# Reading a Nanobody Interface on Cas2, One Replacement at a Time

The surface in question is a strand-rich face of the CRISPR-associated endoribonuclease Cas2, a protein that helps bacteria store fragments of invading DNA. Greasy side chains fill its middle, an acidic glutamate stands among them, and loops frame the edges. The binder is a nanobody, which reaches this face with its three variable loops (CDR1, CDR2 and CDR3) and a little framework.

Structures and outcomes alike come from a structure prediction model; nobody has measured binding here.

Target, Cas2: MFVVMAYDINVKRVNKALKIGRRYLSWTQNSLFEGELTKAQLAKLKAELKKVIKEDEDSIVFYLVRRPQYMERQVMGKEKGELGLIL

Starting binder, nanobody: QVQLQESGGGLVQAGGSLKLSCTASGLTESVFALGWFRQIARKKREFVASIYLYLPLTNYLDSVKGRFIISRDDAKNTLYLQMNSLKPEDTAVYYCAARRFGGPSNDADSYKYWGQGTQVTVSS

Folding the sequences together gives this model.
Amino acid sequence: MFVVMAYDINVKRVNKALKIGRRYLSWTQNSLFEGELTKAQLAKLKAELKKVIKEDEDSIVFYLVRRPQYMERQVMGKEKGELGLIL
Amino acid sequence: QVQLQESGGGLVQAGGSLKLSCTASGLTESVFALGWFRQIARKKREFVASIYLYLPLTNYLDSVKGRFIISRDDAKNTLYLQMNSLKPEDTAVYYCAARRFGGPSNDADSYKYWGQGTQVTVSS
């Protein structure tokens, strides 16, 4: 599946999260990763990120895309809305 | 067949604004994102901005973030680029492009379909 990961993570923790993200996805711009993952790889990525973020402060949004017109949105941490530019 | 047509280019003074339009026809379920690239003479096409058709996300080149706004009107099948606080270094031919599923949004090689380009000239 194709995954788009948008994030808003405190500067104290963001470098660790980026190192994790780069092992699974391509960094395409600030606050954004993209790439193809299996369900197992996505679960592993989420487990690693959960160990690093503070869920009451940080926000990660995963957009899971199987086909261009089919998308599932998943949030880790705080819900901050839909505007990727804000991250 | 996907067809893209840019308009709205022109000459503008530094600090000014310009709004580019791109009408799209023949978009299929295989098109995942639309984007703007620009080409300064003798250089590769540089990513400017993109918008996903099915995700509420936009991407920007760092040097234009906060100055340029990408948007679309689905009813008119039109992509826009509002360019504010223009600088002479923004002078380029601007291209509208469409990409299929997969690949990085900021890589020109990910984009299959291209318009003809519209010239933007920012005078000092």

Numbering runs sequentially along each chain, so it differs from standard antibody schemes.

In the starting model, the binder's F32 (CDR1) and F101 (CDR3) rest on the target's F2, V65 and P68. From CDR2, L55 packs against V4, Y63, V65 and M71, while L57 also meets Y63. The binder's R99 forms a salt bridge with the target's E34, and Y52 and S105 hydrogen-bond to that same glutamate. N106 reaches the backbone of T28.

Each mutant below changes the best design so far. Try to guess each answer before reading on.

## E29P

Problem: E29 sits in CDR1, where its side chain packs against the target's Q69. What happens when a rigid, uncharged proline takes its place?

Solution: Predicted affinity is about the same, and the best design so far stays as it was. P29 leaves Q69 and only grazes P68. The likely reading is that the glutamate's contact contributes little.

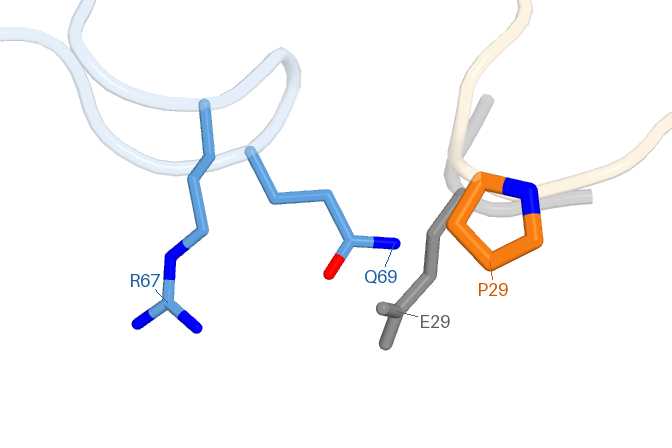
Close-up of E29P, with the old side chain in gray, the new one in orange and the target's R67 and Q69 in blue. Only one of the repeated predictions is pictured each time, with dashes for its possible hydrogen bonds; a bond that most other predictions lack is treated as absent in the text.

## E29K

Problem: The same CDR1 position, still E29 resting on the target's Q69, now receives a lysine. Does reversing the charge matter?

Solution: In silico, this mutant performs on a par with the best design so far, which is kept. K29 still packs against Q69. Since proline, glutamate and lysine all come out level, charge at this position probably matters little.

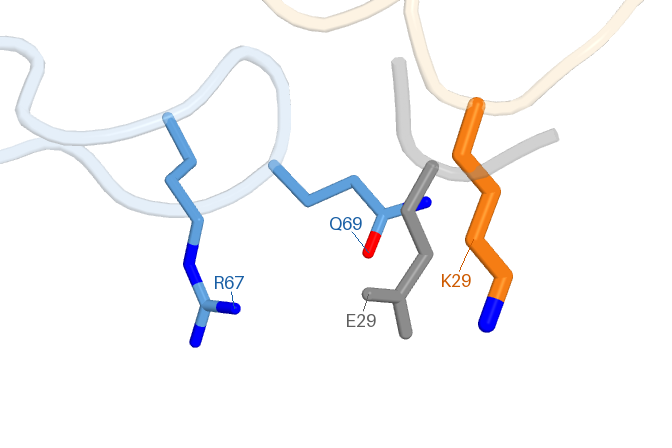
Close-up of E29K with the target's R67 and Q69.

## Y54L

Problem: Y54, in CDR2, lays its ring on the target's P68 and Q69. Can leucine, greasy but not aromatic, stand in for it?

Solution: The replacement is expected neither to help nor to hurt, so Y54 stays. L54 makes only light contact with V65, R67, P68 and M71. Nearby, F32 gains V4 but loses P68, F101 trades V65 for G35, and the backbone of G102 gains a hydrogen bond to E34. These shifts may offset the lost ring.

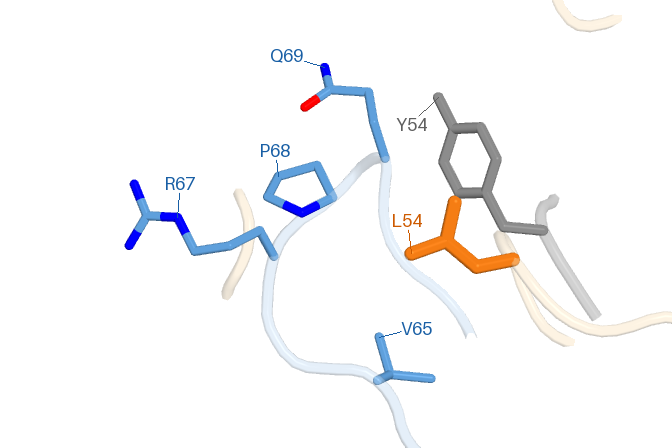
Close-up of Y54L with the target's V65, R67, P68 and Q69.

## A33V

Problem: A33 belongs to CDR1 but has no steady contact with the target. Does a slightly larger greasy side chain change anything?

Solution: Predicted binding is essentially unchanged, and A33 remains. V33 finds no steady target contact either, although F101 loses its packing on R66. A small change in size away from the target plausibly has little effect.

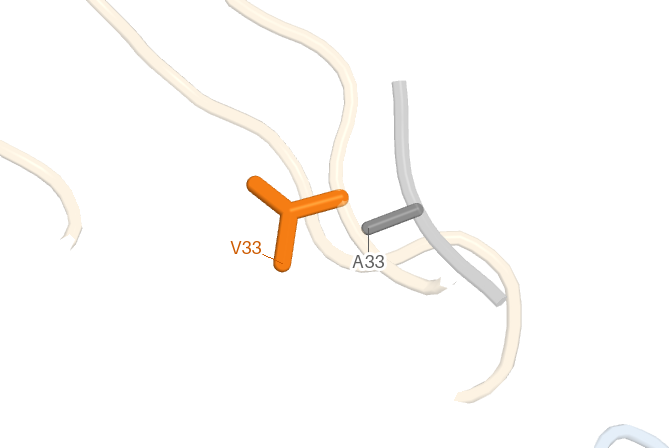
Close-up of A33V, where no target residue is close enough to be drawn.

## L57A

Problem: L57 in CDR2 packs against the target's Y63. What if its side chain is cut back to alanine?

Solution: The mutant underperforms in silico by a wide margin, and L57 is retained. The model no longer places the binder with confidence, so no new contacts can be read. A likely cause is the loss of greasy bulk beside Y63.

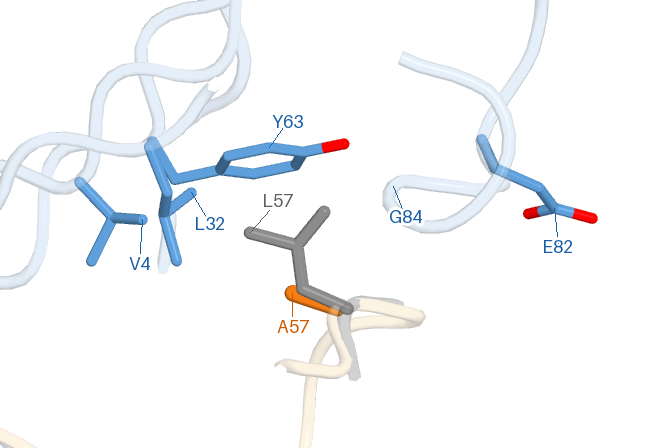
Close-up of L57A, laid onto the earlier design's pose, with the target's V4, L32, Y63, E82 and G84.

## Y54S

Problem: Back at Y54, the CDR2 tyrosine that covers the target's P68 and Q69, the replacement is now serine. Is a small polar side chain enough?

Solution: This one is expected to hurt badly, and the tyrosine stays. The predicted placement on the target becomes unreliable. Leucine held level here, so the position seems to need side-chain bulk, which serine lacks.

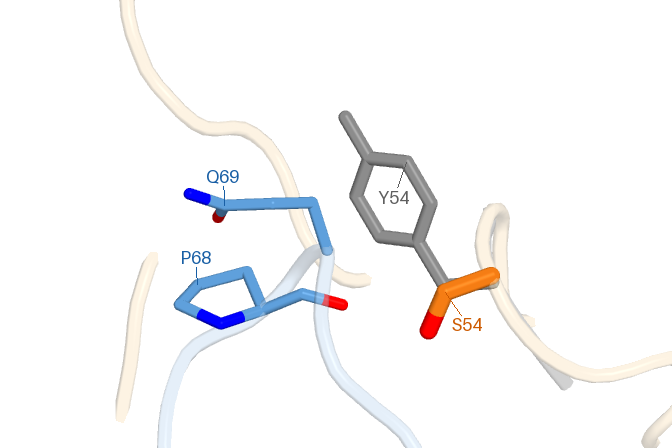
Close-up of Y54S, laid onto the earlier design's pose, with the target's P68 and Q69.

## P56Y

Problem: P56, also in CDR2, packs against the target's Y63 and E82. Would a large aromatic side chain do better?

Solution: Predicted affinity is far lower, and P56 stays in the best design so far. The modelled complex loses its dependable arrangement, leaving no contacts to compare. Tyrosine lacks proline's rigidity, which may help hold this loop in shape.

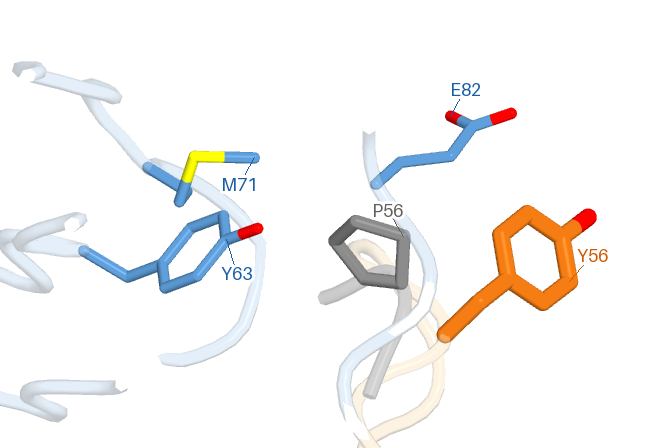
Close-up of P56Y, laid onto the earlier design's pose, with the target's Y63, M71 and E82.

## Y52E

Problem: Y52 in CDR2 packs against the target's V4 and hydrogen-bonds to E34. What does a glutamate do in its place?

Solution: Predicted binding is much weaker, so Y52 is kept. No trustworthy docking emerges for E52. The probable trouble is charge: a second acid would face the target's own glutamate, and the aromatic ring is gone too.

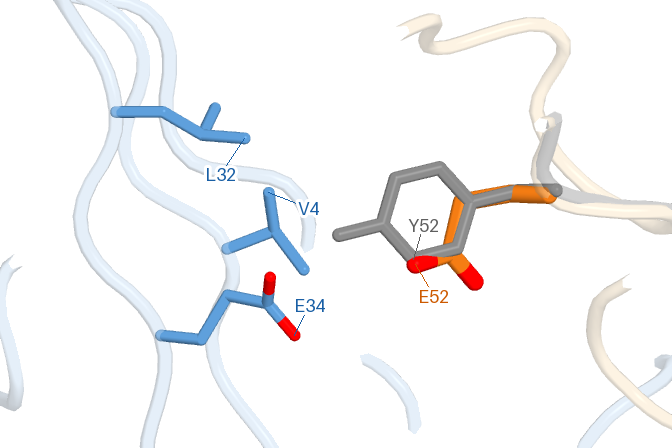
Close-up of Y52E, laid onto the earlier design's pose, with the target's V4, L32 and E34.

## P56L

Problem: P56 still rests on the target's Y63 and E82. If tyrosine is one alternative, is the smaller, greasy leucine another?

Solution: Leucine, too, is expected to hurt severely, and the proline remains. Again the model cannot settle on a binding arrangement. Both replacements give up proline's stiff ring, which fits the idea that rigidity matters here, though it doesn't prove it.

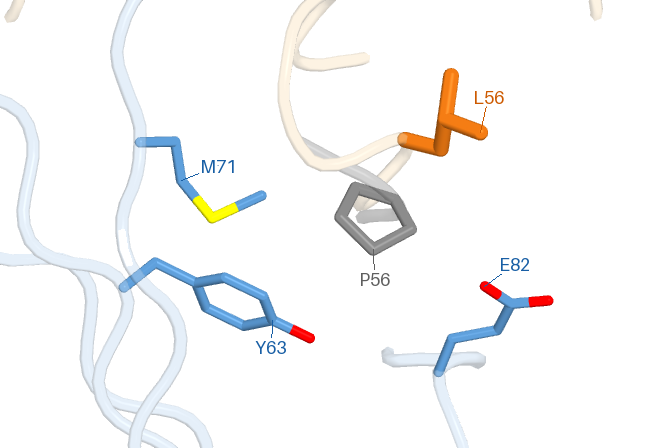
Close-up of P56L, laid onto the earlier design's pose, with the target's Y63, M71 and E82.

## G103W

Problem: G103 lies in CDR3 and lightly touches the target's F2 and E34. Is there room for tryptophan, the largest side chain of all?

Solution: In silico, the mutant falls far short of the best design so far, which keeps its glycine. The binder's position on the target is no longer predicted with confidence. Sheer bulk is the likeliest problem.

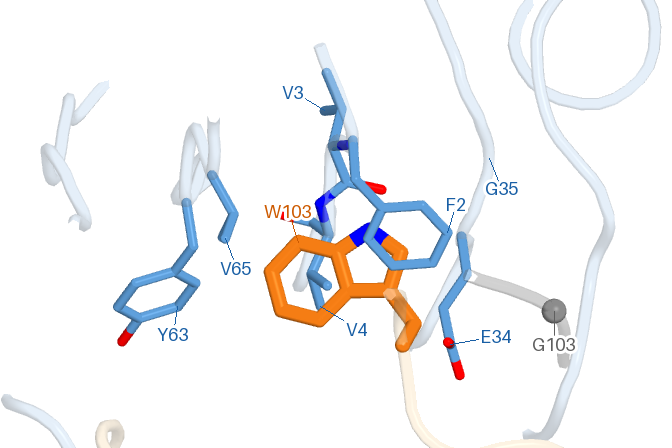
Close-up of G103W, laid onto the earlier design's pose, with the target's F2, V3, V4, E34, G35, Y63 and V65.

## G103I

Problem: At the same CDR3 glycine, with its light touches on the target's F2 and E34, the replacement is now isoleucine. How does a mid-sized greasy side chain fare?

Solution: It outperforms the glycine in silico, and I103 is carried forward. I103 itself touches F2 and E34 as lightly as before. Elsewhere, F32 gains V4, and N59 gains packing on L32 and a hydrogen bond to N30; E29 loses Q69, and S105 loses its hydrogen bond to E34. Isoleucine is much smaller than tryptophan, which may explain why it is tolerated, but its direct contacts don't explain the gain.

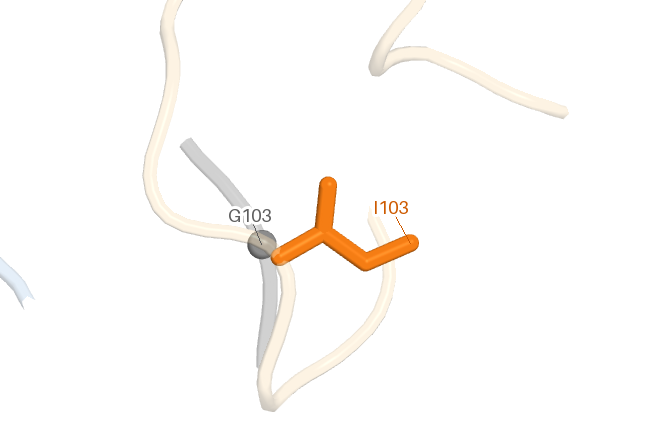
Close-up of G103I, where no target residue is close enough to be drawn.

## Y52D with G102E

Problem: With I103 in place, Y52 in CDR2 packs against the target's E34 and hydrogen-bonds to it, while G102 in CDR3 grazes F2. What follows when aspartate replaces the tyrosine and glutamate the glycine?

Solution: Predicted affinity drops steeply, and neither replacement is kept. The model offers no reliable complex. Two added acids near the target's E34 would plausibly repel it, but the pair cannot show which change does more harm.

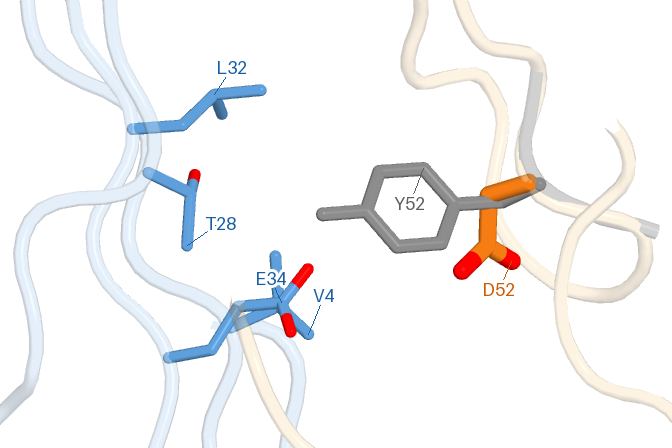
Close-up of Y52D, laid onto the earlier design's pose, with the target's V4, T28, L32 and E34.

## S105G

Problem: S105 in CDR3 now makes only slight contact with the target's T28 and E34. What if its side chain is removed altogether, leaving glycine?

Solution: Predicted binding is stronger, and G105 joins I103 in the best design so far. The backbone of G105 now hydrogen-bonds to E34. Around it, D62 gains a hydrogen bond to N30 as N59 loses its own. Glycine's small size and flexibility may let the backbone come close.

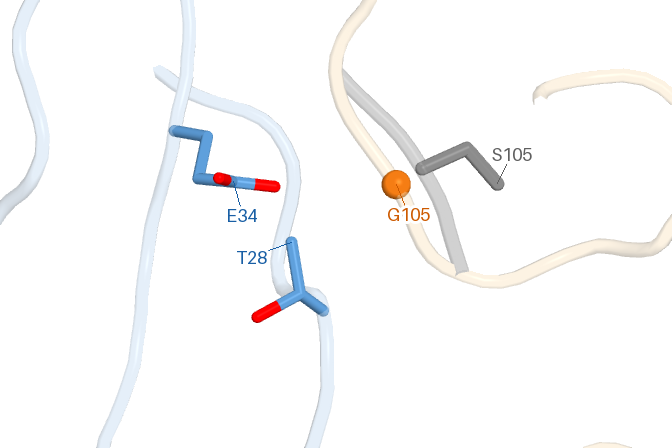
Close-up of S105G with the target's T28 and E34.

## G102L

Problem: G102, in CDR3, brushes the target's F2. Could leucine turn that light touch into real greasy packing?

Solution: No: the replacement is expected to hurt greatly, and G102 stays. Confidence in the modelled placement collapses. This single change shows that position 102 is sensitive by itself, probably because a side chain of this size doesn't fit.

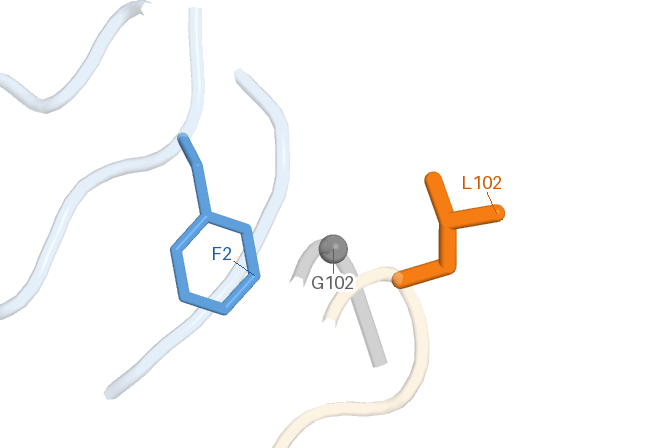
Close-up of G102L, laid onto the earlier design's pose, with the target's F2.

## K112A

Problem: K112 sits late in CDR3, without steady contact to the target. Does trimming its long, charged side chain to alanine matter?

Solution: The mutant neither outperforms nor underperforms in silico, and K112 remains. A112 makes no steady target contact, although K65, in the framework, gains packing on L87. A side chain that doesn't reach the target probably has little to lose.

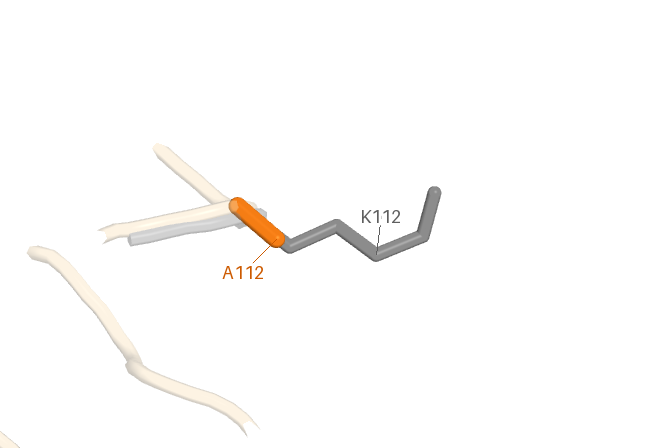
Close-up of K112A, where no target residue is close enough to be drawn.

## S30Y with R99V

Problem: S30 in CDR1 skims the target's P68, and R99 in CDR3 holds a salt bridge with E34. What happens if tyrosine replaces the serine and valine the arginine?

Solution: Predicted binding is far weaker, so both original residues stay. The pair leaves no believable docking to inspect. Valine carries no charge to pair with E34, a plausible cause, but the S30 change could share the blame.

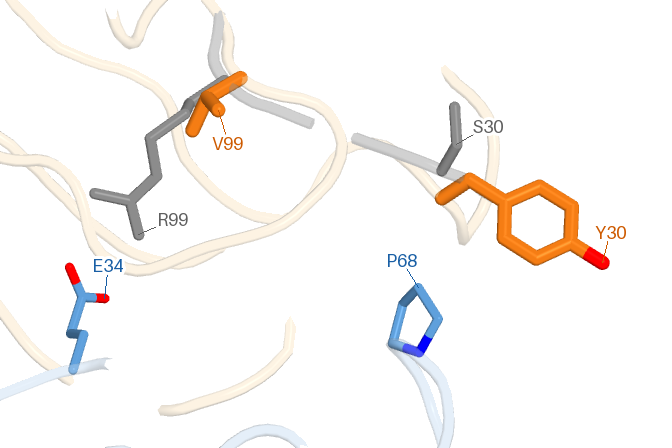
Close-up of S30Y and R99V, laid onto the earlier design's pose, with the target's E34 and P68.

## L55I with T58I

Problem: In CDR2, L55 packs against the target's V4, Y63 and M71, while T58 barely meets L87. How does the loop respond when isoleucine takes both places?

Solution: Together they outperform the best design so far in silico, and both are carried forward. I55 keeps V4 and Y63 but loses M71. I58 forms backbone-to-backbone hydrogen bonds with L85 and L87, L57 gains packing on L87, and N106 packs against T28. The new contacts along the L85 to L87 loop may account for the gain, though the separate share of each replacement is unknown.

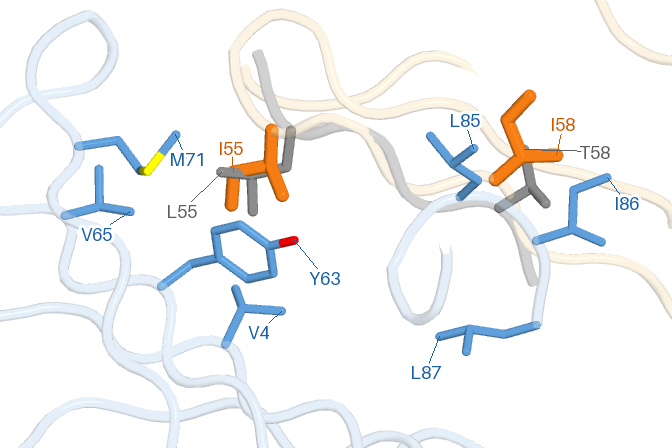
Close-up of L55I and T58I with the target's V4, Y63, V65, M71, L85, I86 and L87.

## Y111F

Problem: Y111, near the end of CDR3, has no steady target contact. Does losing its hydroxyl group make a difference?

Solution: Predicted affinity holds steady, and Y111 stays. F111 has no steady target contact either, so the loss of one polar group there plausibly goes unnoticed.

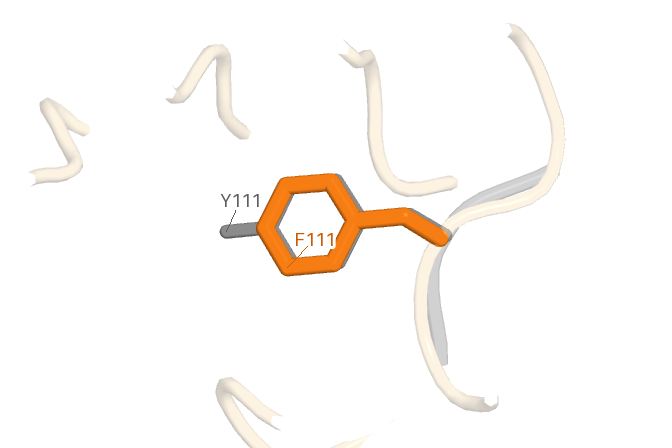
Close-up of Y111F, where no target residue is close enough to be drawn.

## The design that remains

The overall best design carries L55I, T58I, G103I and S105G. It is predicted to bind far better than the starting nanobody, with moderate confidence in the modelled interface.

Final binder: QVQLQESGGGLVQAGGSLKLSCTASGLTESVFALGWFRQIARKKREFVASIYLYIPLINYLDSVKGRFIISRDDAKNTLYLQMNSLKPEDTAVYYCAARRFGIPGNDADSYKYWGQGTQVTVSS

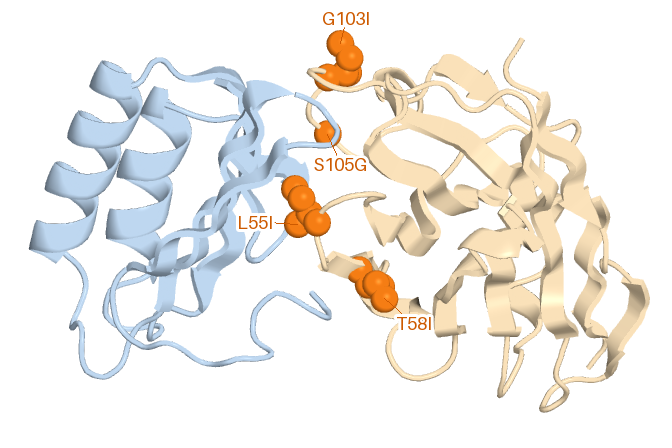
The whole final complex, with the target in pale blue, the binder in pale orange and the side chains that differ from the start as orange spheres.

## What this target wants from a binder

The predictions favor a binder that covers the greasy patch around the target's F2, V4, Y63 and V65. In the final model, F32 and F101 supply aromatic surface there, though neither was varied. In CDR2, position 57 favors leucine over alanine, and position 54 accepts tyrosine or leucine but not small, polar serine. Position 56 favors proline; both tyrosine and leucine are predicted to be very harmful.

The target's E34 calls for a positive or hydrogen-bonding partner. R99 supplies the charge, although its loss was tested only alongside S30Y. Y52 suits the same area, and the predictions speak against an acid there: glutamate fails alone, aspartate only as part of a pair.

CDR3 needs careful sizing. Position 102 favors glycine, with leucine predicted to be very costly. Position 103 favors isoleucine over glycine, but not tryptophan. Position 105 favors glycine, whose backbone meets E34.

Along the target's L85 to L87 loop, backbone hydrogen bonds from position 58 look useful. Isoleucine at 55 and 58 is favored as a pair, not proven singly.

Positions 29, 33, 111 and 112 offer little leverage in the replacements tried. The predictions favor spending effort elsewhere, and avoiding added acids near E34, oversized side chains in the middle of CDR3, and lost bulk at 54 and 57.